Client: The target is a bacterial DUF3253 domain-containing protein: MTVAARETALALLASRSPDATVCPSEVARAIAPKEAWRDAMPLVHAAIDGLVEEGQVRLSWKGRPLAVRDGPYRIGRATPPS

The starting antibody Fv, with heavy (H:) and light (L:) chains each numbered sequentially, is: VH: QVQLQESGPGLVAPSQSLSITCTVSGFSLTDLGVNWVRQPPGKGLEWLGMIYIEGDTSYNSALKSRLSISKDNSKSQVFLKMNSLHTDDTARYYCARVGAGGLDYWGQGTTLTVSS VL: DIVLTQSPASLSASVGETVTITCRASGNINNYLAWYQQKQGKSPQLLVYYASILADGVPSRFSGSGSGTQYSLKINSLQPDDFGSYYCQHGYGSPLTFGGGTKLEIK

Folding the sequences together gives this model.
């Protein structure tokens, strides 16, 4: 379950320009049925927390970096843009 | 169910231009990016470039002046164009899908021969 | 541009042996390294990404390791189906580059 969320988040990020971000609901919509994607949100949040811990992604909100996830966020690349 | 398939001219003369089409199915070009990779006969893999979902591109530094990658999302097609061909451009050309940390699905490739 | 140097360029081994292939990057790539297998006449297939994560369906006798600029692919207990060519590729920034490849042949 979290493997699909992790891999989907990384694939979505890698497919966008280096500066771009991904909304966690985009990950949920990609891994869950259309009518039930909100049910996947806790699993997506847990997967993203793991990616942050590993240093693979970083979080932001309205263009500002977040050190801790405790509200709305966007998912960005941890690697510098090329 | 994910598939990519390359289609190209097979044989072209030097100084001409190459156009290869990658047709994809089982995913949307609005969700995932596509890369182009070539392999000369008996040699290794060479990354050519990629197109992001927004339409921005990134290219191999040595080939950048001769390459153009574009797409048509509604037709599920990605296009590679290469100008000013020479015999060293003889290779098998692949398109491949962006995955979590690499290129997870590849086409069968199409062979281009540049011969005078 | 980051250059990837693979070694050895070719390798002969017997079924049942364990082999290690290395990939050295000219700069830190922060584990954004993938390994591909290409069997004769076939398209490449992703084996490993993020240095050590096995792609779906890849047997556990394959393992990736390393960090920074030094990475390895290990194949335990070689099977006949493992012979072919192996390539590393970095995904840290642009442009992406492949290593020169390692041809693994049956002894």
């Amino acid at each position: 379950m979290t493997v699909a969320a992790r891999e989907t988040a990384l694939a979505l990020l890698a497919s966008r320009s280096p500066d771009a971000t991904v909304c966690p609901s985009e990950v949920a919509r990609a891994i869950a049925p259309k009518e039930a994607w909100r049910d996947a949100m806790p699993l997506v949040h847990a997967a993203i927390d793991g990616l942050v811990e590993e240093g693979q992604v970083r979080l932001s909100w309205k263009g500002r970096p977040l050190a801790v996830r405790d509200g709305p966020y966007r998912i960005g690349r941890a690697t510098p843009p090329s | 169910q994910v598939q990519l398939q390359e289609s190209g001219p097979g044989l072209v003369a030097p100084s001409q231009s190459l156009s290869i089409t990658c047709t994809v199915s089982g995913f949307s070009l609005t969700d995932l990016g596509v890369n182009w990779v070539r392999q000369p006969p008996g040699k290794g893999l060479e990354w050519l470039g990629m197109i992001y979902i927004e339409g921005d591109t990134s290219y191999n530094s040595a080939l950048k002046s001769r390459l153009s990658i574009s797409k048509d999302n509604s037709k599920s097609q990605v296009f590679l164009k290469m100008n000013s061909l020479h015999t060293d451009d003889t290779a098998r050309y692949y398109c491949a899908r962006v995955g979590a940390g690499g290129l997870d699905y590849w086409g069968q490739g199409t062979t281009l021969t540049v011969s005078s | 541009d980051i250059v990837l140097t693979q070694s050895p360029a070719s390798l002969s081994a017997s079924v049942g042996e364990t082999v290690t292939i290395t990939c050295r990057a000219s700069g830190n790539i922060n584990n954004y390294l993938a390994w591909y297998q290409q069997k004769q006449g076939k398209s490449p297939q992703l084996l490993v990404y993020y240095a050590s994560i096995l792609a779906d369906g890849v047997p556990s006798r394959f393992s990736g390791s390393g960090s920074g600029t030094q990475y390895s692919l290990k194949i335990n207990s070689l099977q006949p189906d493992d012979f072919g060519s192996y390539y590393c590729q970095h995904g840290y920034g642009s442009p992406l580059t492949f290593g020169g490849g390692t041809k693994l042949e049956i002894k």

Consultant: All structures and binding effects discussed here come from computer predictions, not measurements.

Client: Compared with the starting design, our baseline, does H:p.Glu54Phe/L:p.Tyr92Gly improve binding?

Consultant: No, predicted binding declines sharply. In the baseline, H:Glu54 in CDR-H2 rests against target Arg16 and Ser17 and hydrogen-bonds to both the backbone and side chain of Ser17. L:Tyr92 in CDR-L3 lies against target Thr79. The variant has no reliable binding pose. Phenylalanine cannot make the glutamate's hydrogen bonds and glycine removes a ring, so either could contribute.

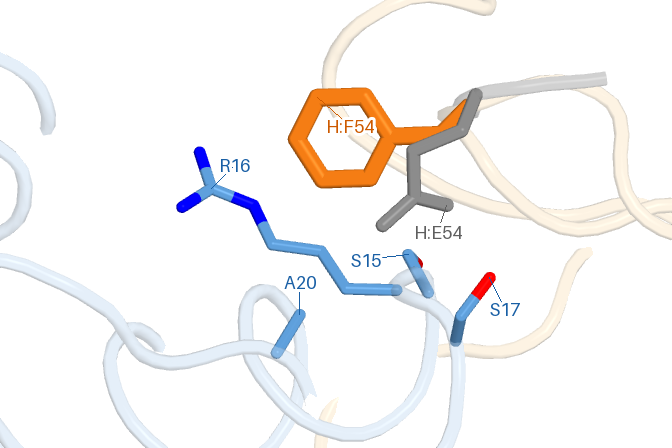
H:p.Glu54Phe is overlaid on the baseline pose near target Arg16 and Ser17, with the old side chain gray, the new one orange and target residues blue. These views use one predicted model apiece and draw its polar contacts as dashes; some don't hold up in repeat predictions, and the text doesn't count them.

Client: Does H:p.Glu54Leu alone give better affinity than the baseline?

Consultant: No, predicted affinity is far poorer, with no dependable pose. This isolates the position. Leucine offers similar bulk but no hydrogen-bond acceptor, which suggests that the loop around target Ser17 needs a polar partner here.

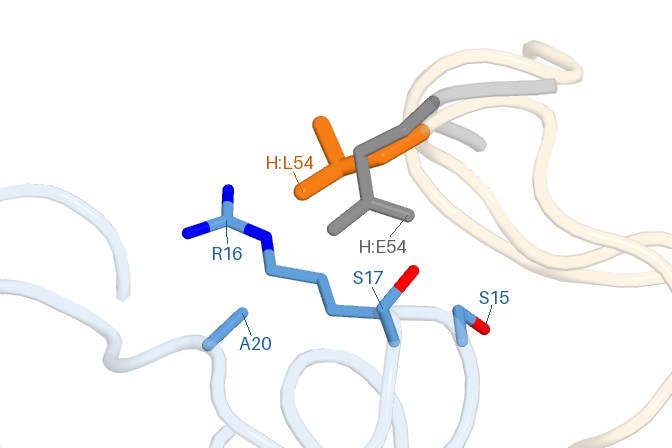
H:p.Glu54Leu is overlaid on the baseline pose beside target Ser15, Arg16, Ser17 and Ala20.

Client: Is H:p.Leu32Tyr predicted to be the better binder?

Consultant: No, it is predicted to be much worse. H:Leu32 in CDR-H1 sits against Ala11 on a target helix, and with tyrosine the antibody cannot be placed with confidence. An alanine lets its partner approach closely, so there may be too little room for a long, rigid ring.

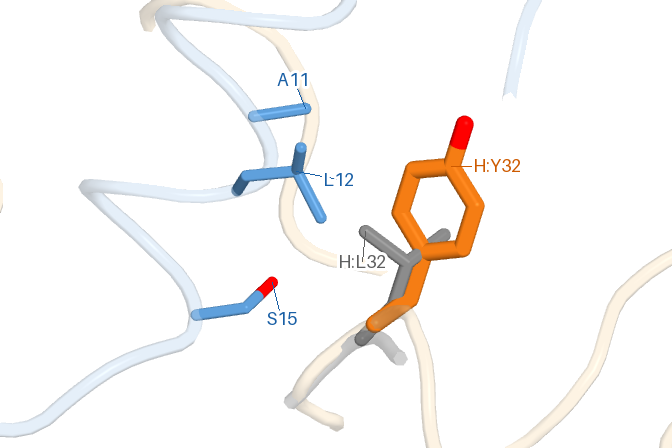
H:p.Leu32Tyr is shown with target Ala11, Leu12 and Ser15.

Client: How does H:p.Tyr52Lys/H:p.Val98Gly compare with the baseline in affinity?

Consultant: It falls far short in the predictions. H:Tyr52 in CDR-H2 spreads across target Ser15, Arg16, Ser17 and Pro18, while H:Val98 in CDR-H3 meets target Ala14. No convincing complex forms for the variant. Lysine replaces a broad ring with a flexible positive chain near an arginine, and glycine removes the valine's nonpolar surface, but their effects cannot be separated.

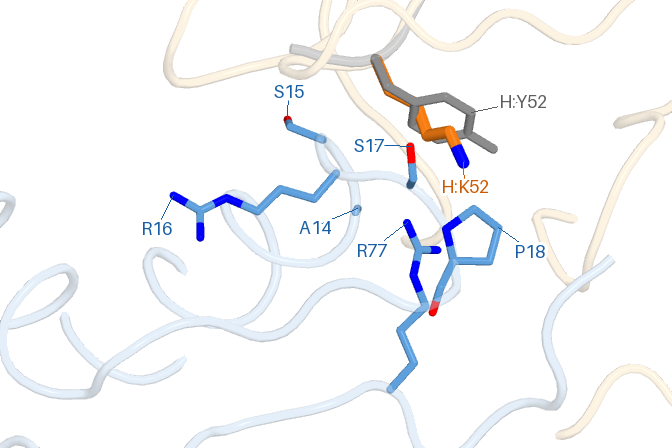
H:p.Tyr52Lys is overlaid on the baseline pose beside target Ala14 through Pro18 and Arg77.

Client: Describe the change in predicted affinity from H:p.Val98Gly/H:p.Gly99Thr.

Consultant: Predicted affinity falls steeply, and the pose becomes uncertain. The valine that meets target Ala14 is again removed. Its neighbor H:Gly99 only skims target Leu10, Ala11 and Ala14, so threonine might crowd the helix or reshape CDR-H3. Either mutation could be responsible.

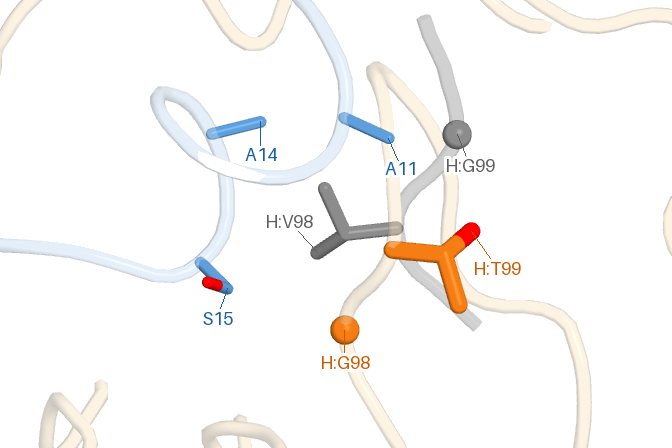
H:p.Val98Gly/H:p.Gly99Thr is shown with target Ala11, Ala14 and Ser15.

Client: Up, down or flat: how does L:p.Ile53Asn affect binding?

Consultant: Up, as modelled, and this variant becomes the baseline. L:Ile53 in CDR-L2 only grazes target Arg6, and the asparagine makes no lasting target contact. Nearby, the framework residue L:Tyr49 now packs against target Glu7, to which it already hydrogen-bonds. The benefit may be indirect, with a polar residue suiting this edge better than a little-used hydrophobic one.

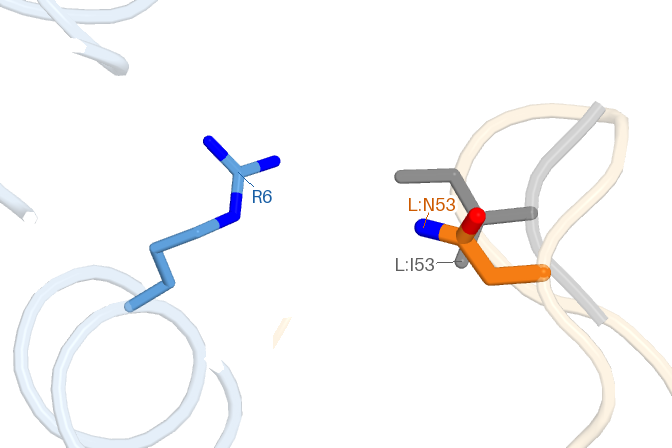
L:p.Ile53Asn is shown with target Arg6.

Client: Against that baseline, does H:p.Asp31Thr/L:p.Pro95Ser improve binding?

Consultant: Yes, predicted binding improves, and both mutations carry forward. H:Thr31 in CDR-H1 brushes target Leu12 and Ser15 just as the aspartate does, and neither proline nor serine at L:95 holds a target contact. However, L:Tyr92 gains a hydrogen bond to the backbone of target Leu10 and settles against Leu10 and Ala14. Removing the proline may let CDR-L3 adjust, though neither mutation is tested alone.

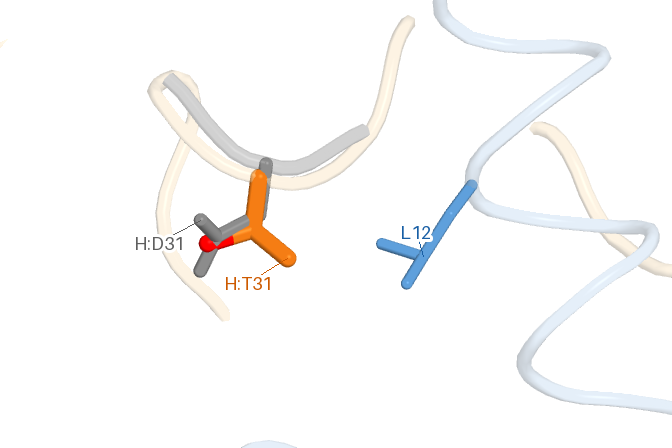
H:p.Asp31Thr is shown with target Leu12.

Client: Does H:p.Tyr52Gln/H:p.Val98Trp give better affinity than the baseline?

Consultant: No, computed affinity is far poorer, and no trustworthy pose emerges. Glutamine lacks the flat face that H:Tyr52 lays over target Ser15 through Pro18. Tryptophan is much larger than H:Val98, which now fits against both target Ala14 and Ser15. Lost packing, crowding or both could explain the drop.

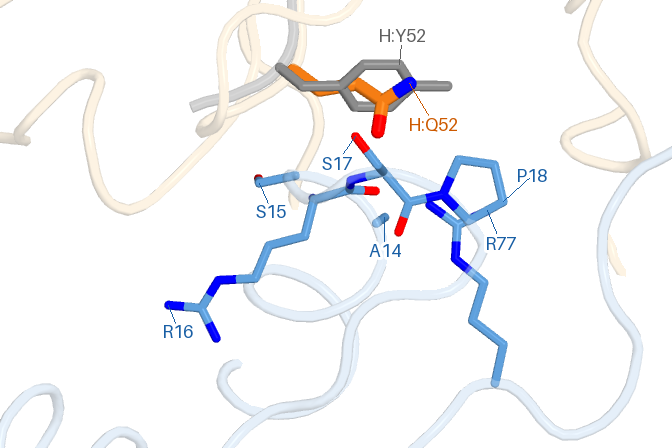
H:p.Tyr52Gln is overlaid on the baseline pose beside target Ala14 through Pro18 and Arg77.

Client: Is L:p.Tyr92Val predicted to be the better binder?

Consultant: No, it is predicted to be comparable, so tyrosine stays. Valine loses the hydrogen bond to target Leu10 and the packing against Leu10 and Ala14, but its backbone still hydrogen-bonds to target Arg77. The ring's contacts therefore seem dispensable, which cautions against crediting them for the preceding gain.

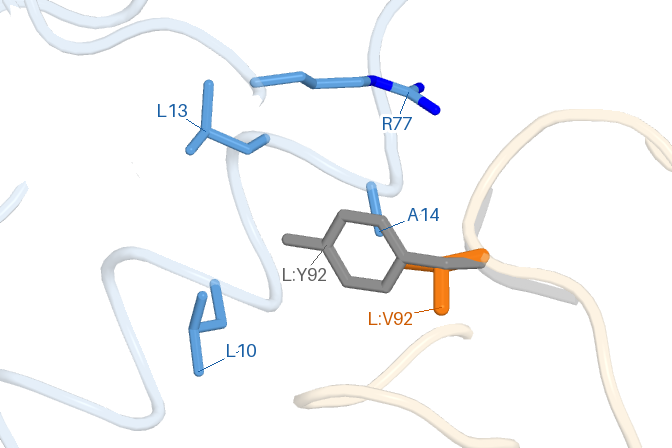
L:p.Tyr92Val is shown with target Leu10, Leu13, Ala14 and Arg77.

Client: How does H:p.Asp56Asn/L:p.Tyr49Ser/L:p.Asn53Ser compare with the baseline?

Consultant: It matches it closely in predicted affinity and is not adopted. H:Asn56 in CDR-H2 keeps the aspartate's hydrogen bond to target Ser17, so that bond appears not to need a charge. L:Ser49 gives up the tyrosine's hydrogen bond and packing with target Glu7. L:Ser53 grazes target Arg6, as the asparagine does in this baseline. Unless the mutations offset one another, the L:Tyr49 contacts contribute little.

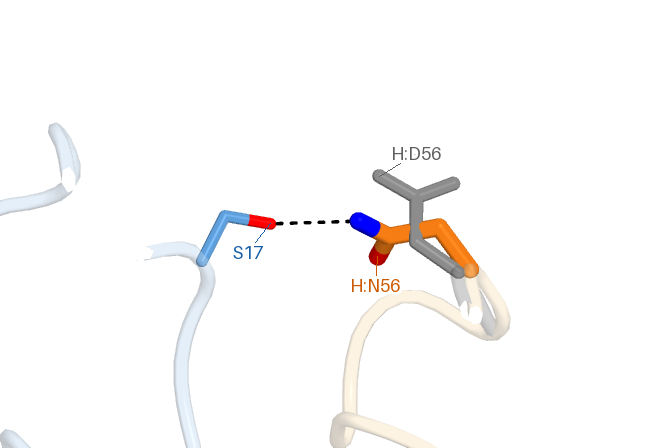
H:p.Asp56Asn is shown with target Ser17.

Client: What happens to predicted affinity with H:p.Asp56Ser?

Consultant: Predicted affinity holds steady, and the baseline is unchanged. The shorter serine loses the hydrogen bond to target Ser17 and only just reaches that residue. Of the two acidic side chains bonding to Ser17, H:Glu54 appears to matter much more.

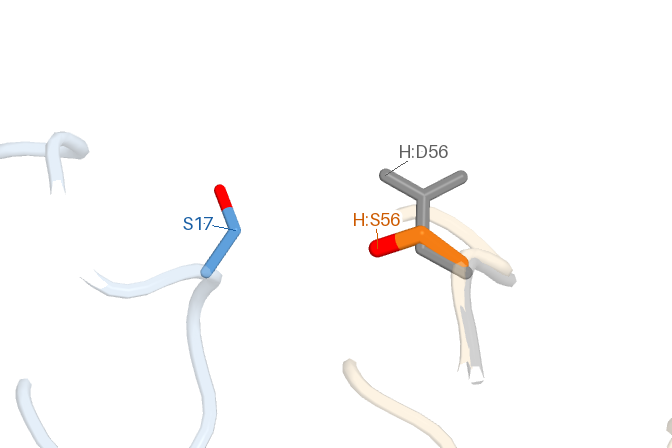
H:p.Asp56Ser is shown with target Ser17.

Client: Up, down or flat for H:p.Tyr52Phe/H:p.Ala100Glu/L:p.Tyr49Trp?

Consultant: Far down in the predictions, with no credible pose. Phenylalanine keeps the H:Tyr52 ring but drops its hydroxyl, and tryptophan enlarges L:Tyr49 beside target Glu7. H:Ala100 in CDR-H3 nestles against target Glu7 and Leu10, where glutamate would add bulk and bring like charges together. That is a plausible cause, but any of the three could contribute.

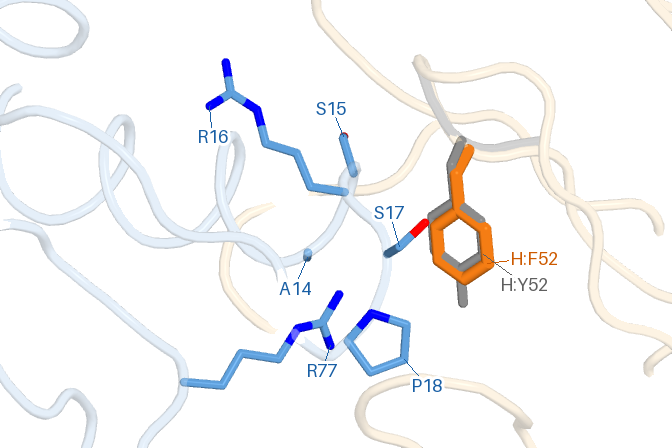
H:p.Tyr52Phe is shown with target Ala14 through Pro18 and Arg77.

Client: Does H:p.Ile53Asn/H:p.Val98Phe improve binding over the baseline?

Consultant: No, predicted binding declines greatly, and the complex has no settled arrangement. H:Ile53 in CDR-H2 packs against target Ser15 and Arg16 and makes a backbone-to-backbone hydrogen bond with Ser15. Asparagine could keep that bond in principle, but offers less nonpolar surface. Phenylalanine at H:98 may also overfill the space beside target Ala14 and Ser15.

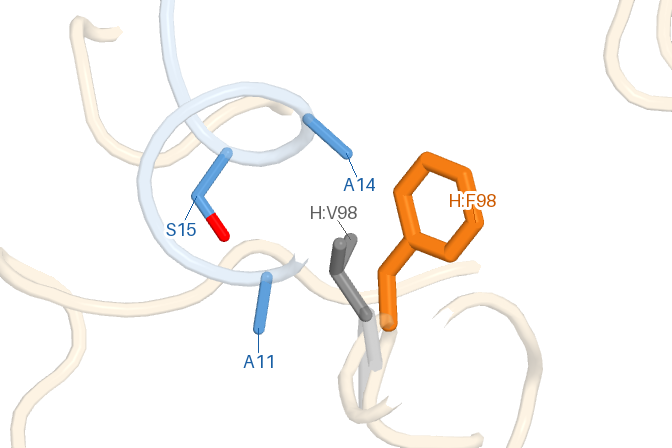
H:p.Val98Phe is overlaid on the baseline pose beside target Ala11, Ala14 and Ser15.

Client: Does H:p.Tyr52Gly/H:p.Ala100Arg/L:p.Tyr50His give better affinity?

Consultant: No, expected affinity is far poorer, without a reliable pose. Glycine strips away the ring covering target Ser15 through Pro18, and histidine replaces the CDR-L2 tyrosine resting on target Gln56. Arginine at H:100 could complement the charge of target Glu7, yet may be too large for the alanine's place. Their individual effects remain unresolved.

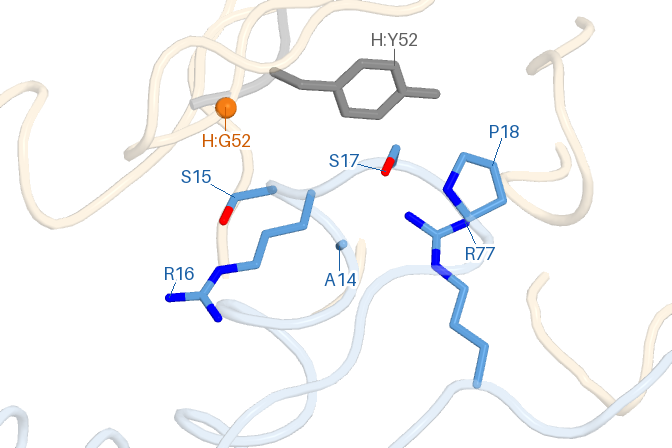
H:p.Tyr52Gly is shown with target Ala14 through Pro18 and Arg77.

Client: Is H:p.Met50Gln/L:p.Tyr32Asn/L:p.Tyr50Leu predicted to be the better binder?

Consultant: Yes, it is predicted to be better, and all three mutations join the baseline. L:Leu50 keeps the tyrosine's contact with target Gln56 and also reaches target Leu10, a natural pairing of nonpolar side chains. H:Gln50 in CDR-H2 only brushes target Ala14, like the methionine. In CDR-L1, L:Asn32 loses the tyrosine's faint contact with target Gln56.

Elsewhere, the backbone of L:Asn30 gains a hydrogen bond to target Gln56, and H:Glu54 regains packing against target Ser17. L:Tyr92 loses its packing with target Leu10 and its backbone bond to target Arg77. The leucine pairing may help, but the gain belongs to the combination.

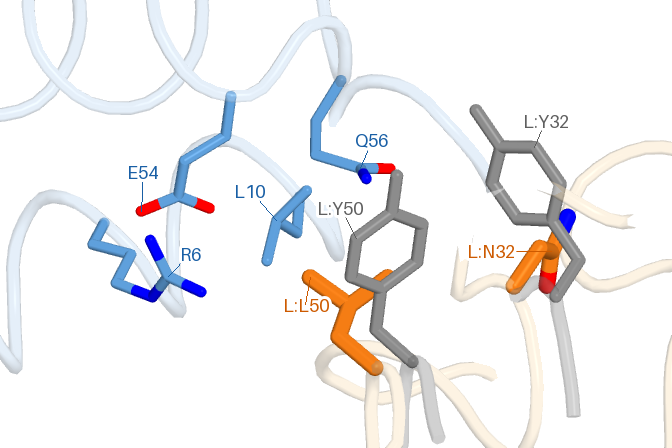
L:p.Tyr50Leu/L:p.Tyr32Asn is shown with the target's Arg6, Leu10, Glu54 and Gln56.

Client: How does H:p.Val98Tyr/L:p.Leu50Ala compare with that baseline?

Consultant: It falls far short in predicted affinity, and its pose is uncertain. Tyrosine puts another large ring where valine fits against target Ala14 and Ser15, while alanine is probably too short to span target Leu10 and Gln56. Either could hurt, and neither is kept.

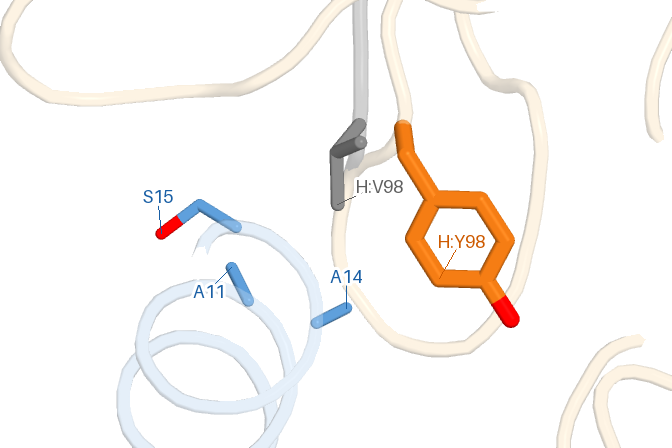
H:p.Val98Tyr is shown with target Ala11, Ala14 and Ser15.

Client: Which design is best overall?

Consultant: It is the one carrying H:p.Asp31Thr/H:p.Met50Gln/L:p.Tyr32Asn/L:p.Tyr50Leu/L:p.Ile53Asn/L:p.Pro95Ser. It is predicted to bind far better than the starting design, with a confidently modelled interface.

Its sequence is: VH: QVQLQESGPGLVAPSQSLSITCTVSGFSLTTLGVNWVRQPPGKGLEWLGQIYIEGDTSYNSALKSRLSISKDNSKSQVFLKMNSLHTDDTARYYCARVGAGGLDYWGQGTTLTVSS VL: DIVLTQSPASLSASVGETVTITCRASGNINNNLAWYQQKQGKSPQLLVYLASNLADGVPSRFSGSGSGTQYSLKINSLQPDDFGSYYCQHGYGSSLTFGGGTKLEIK

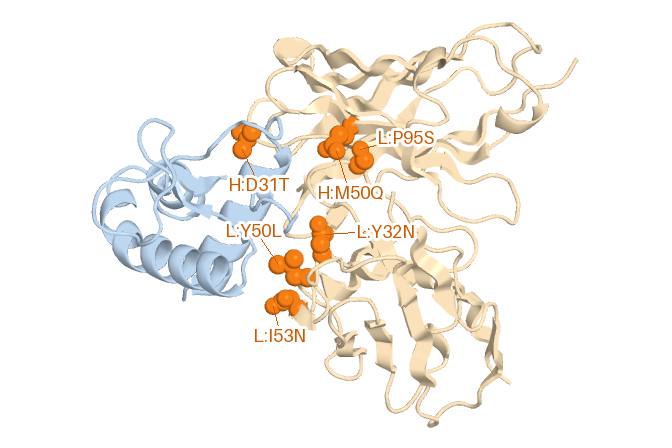
The whole final complex is shown with the target pale blue, the binder pale orange and the side chains that differ from the start as orange spheres.

Client: What does this target want from a binder?

Consultant: The predictions favor preserving a heavy-chain core that covers the target helix and the loop following it. Against target Ser15 through Pro18, that means a broad aromatic at H:52, a nonpolar side chain at H:53 and a hydrogen-bond acceptor such as glutamate at H:54. The backbones of H:Gly33 and H:Ile53 also hold target Ser15. Against the helix, they favor the compact nonpolar H:Leu32, H:Val98 and H:Ala100.

They disfavor a hydrophobic residue at H:54 and tyrosine at H:32, the two losses isolated by single mutations. Replacing H:Tyr52 or H:Ile53, putting glycine or an aromatic at H:98, or putting a long charged side chain at H:100 also looks risky, though that evidence comes only from combinations.

H:56, L:49 and L:92 appear to tolerate smaller side chains. The predicted gains come from changes around the core, favoring neutral polar residues where contact is faint or absent, together with a leucine at L:50 that reaches both target Leu10 and Gln56.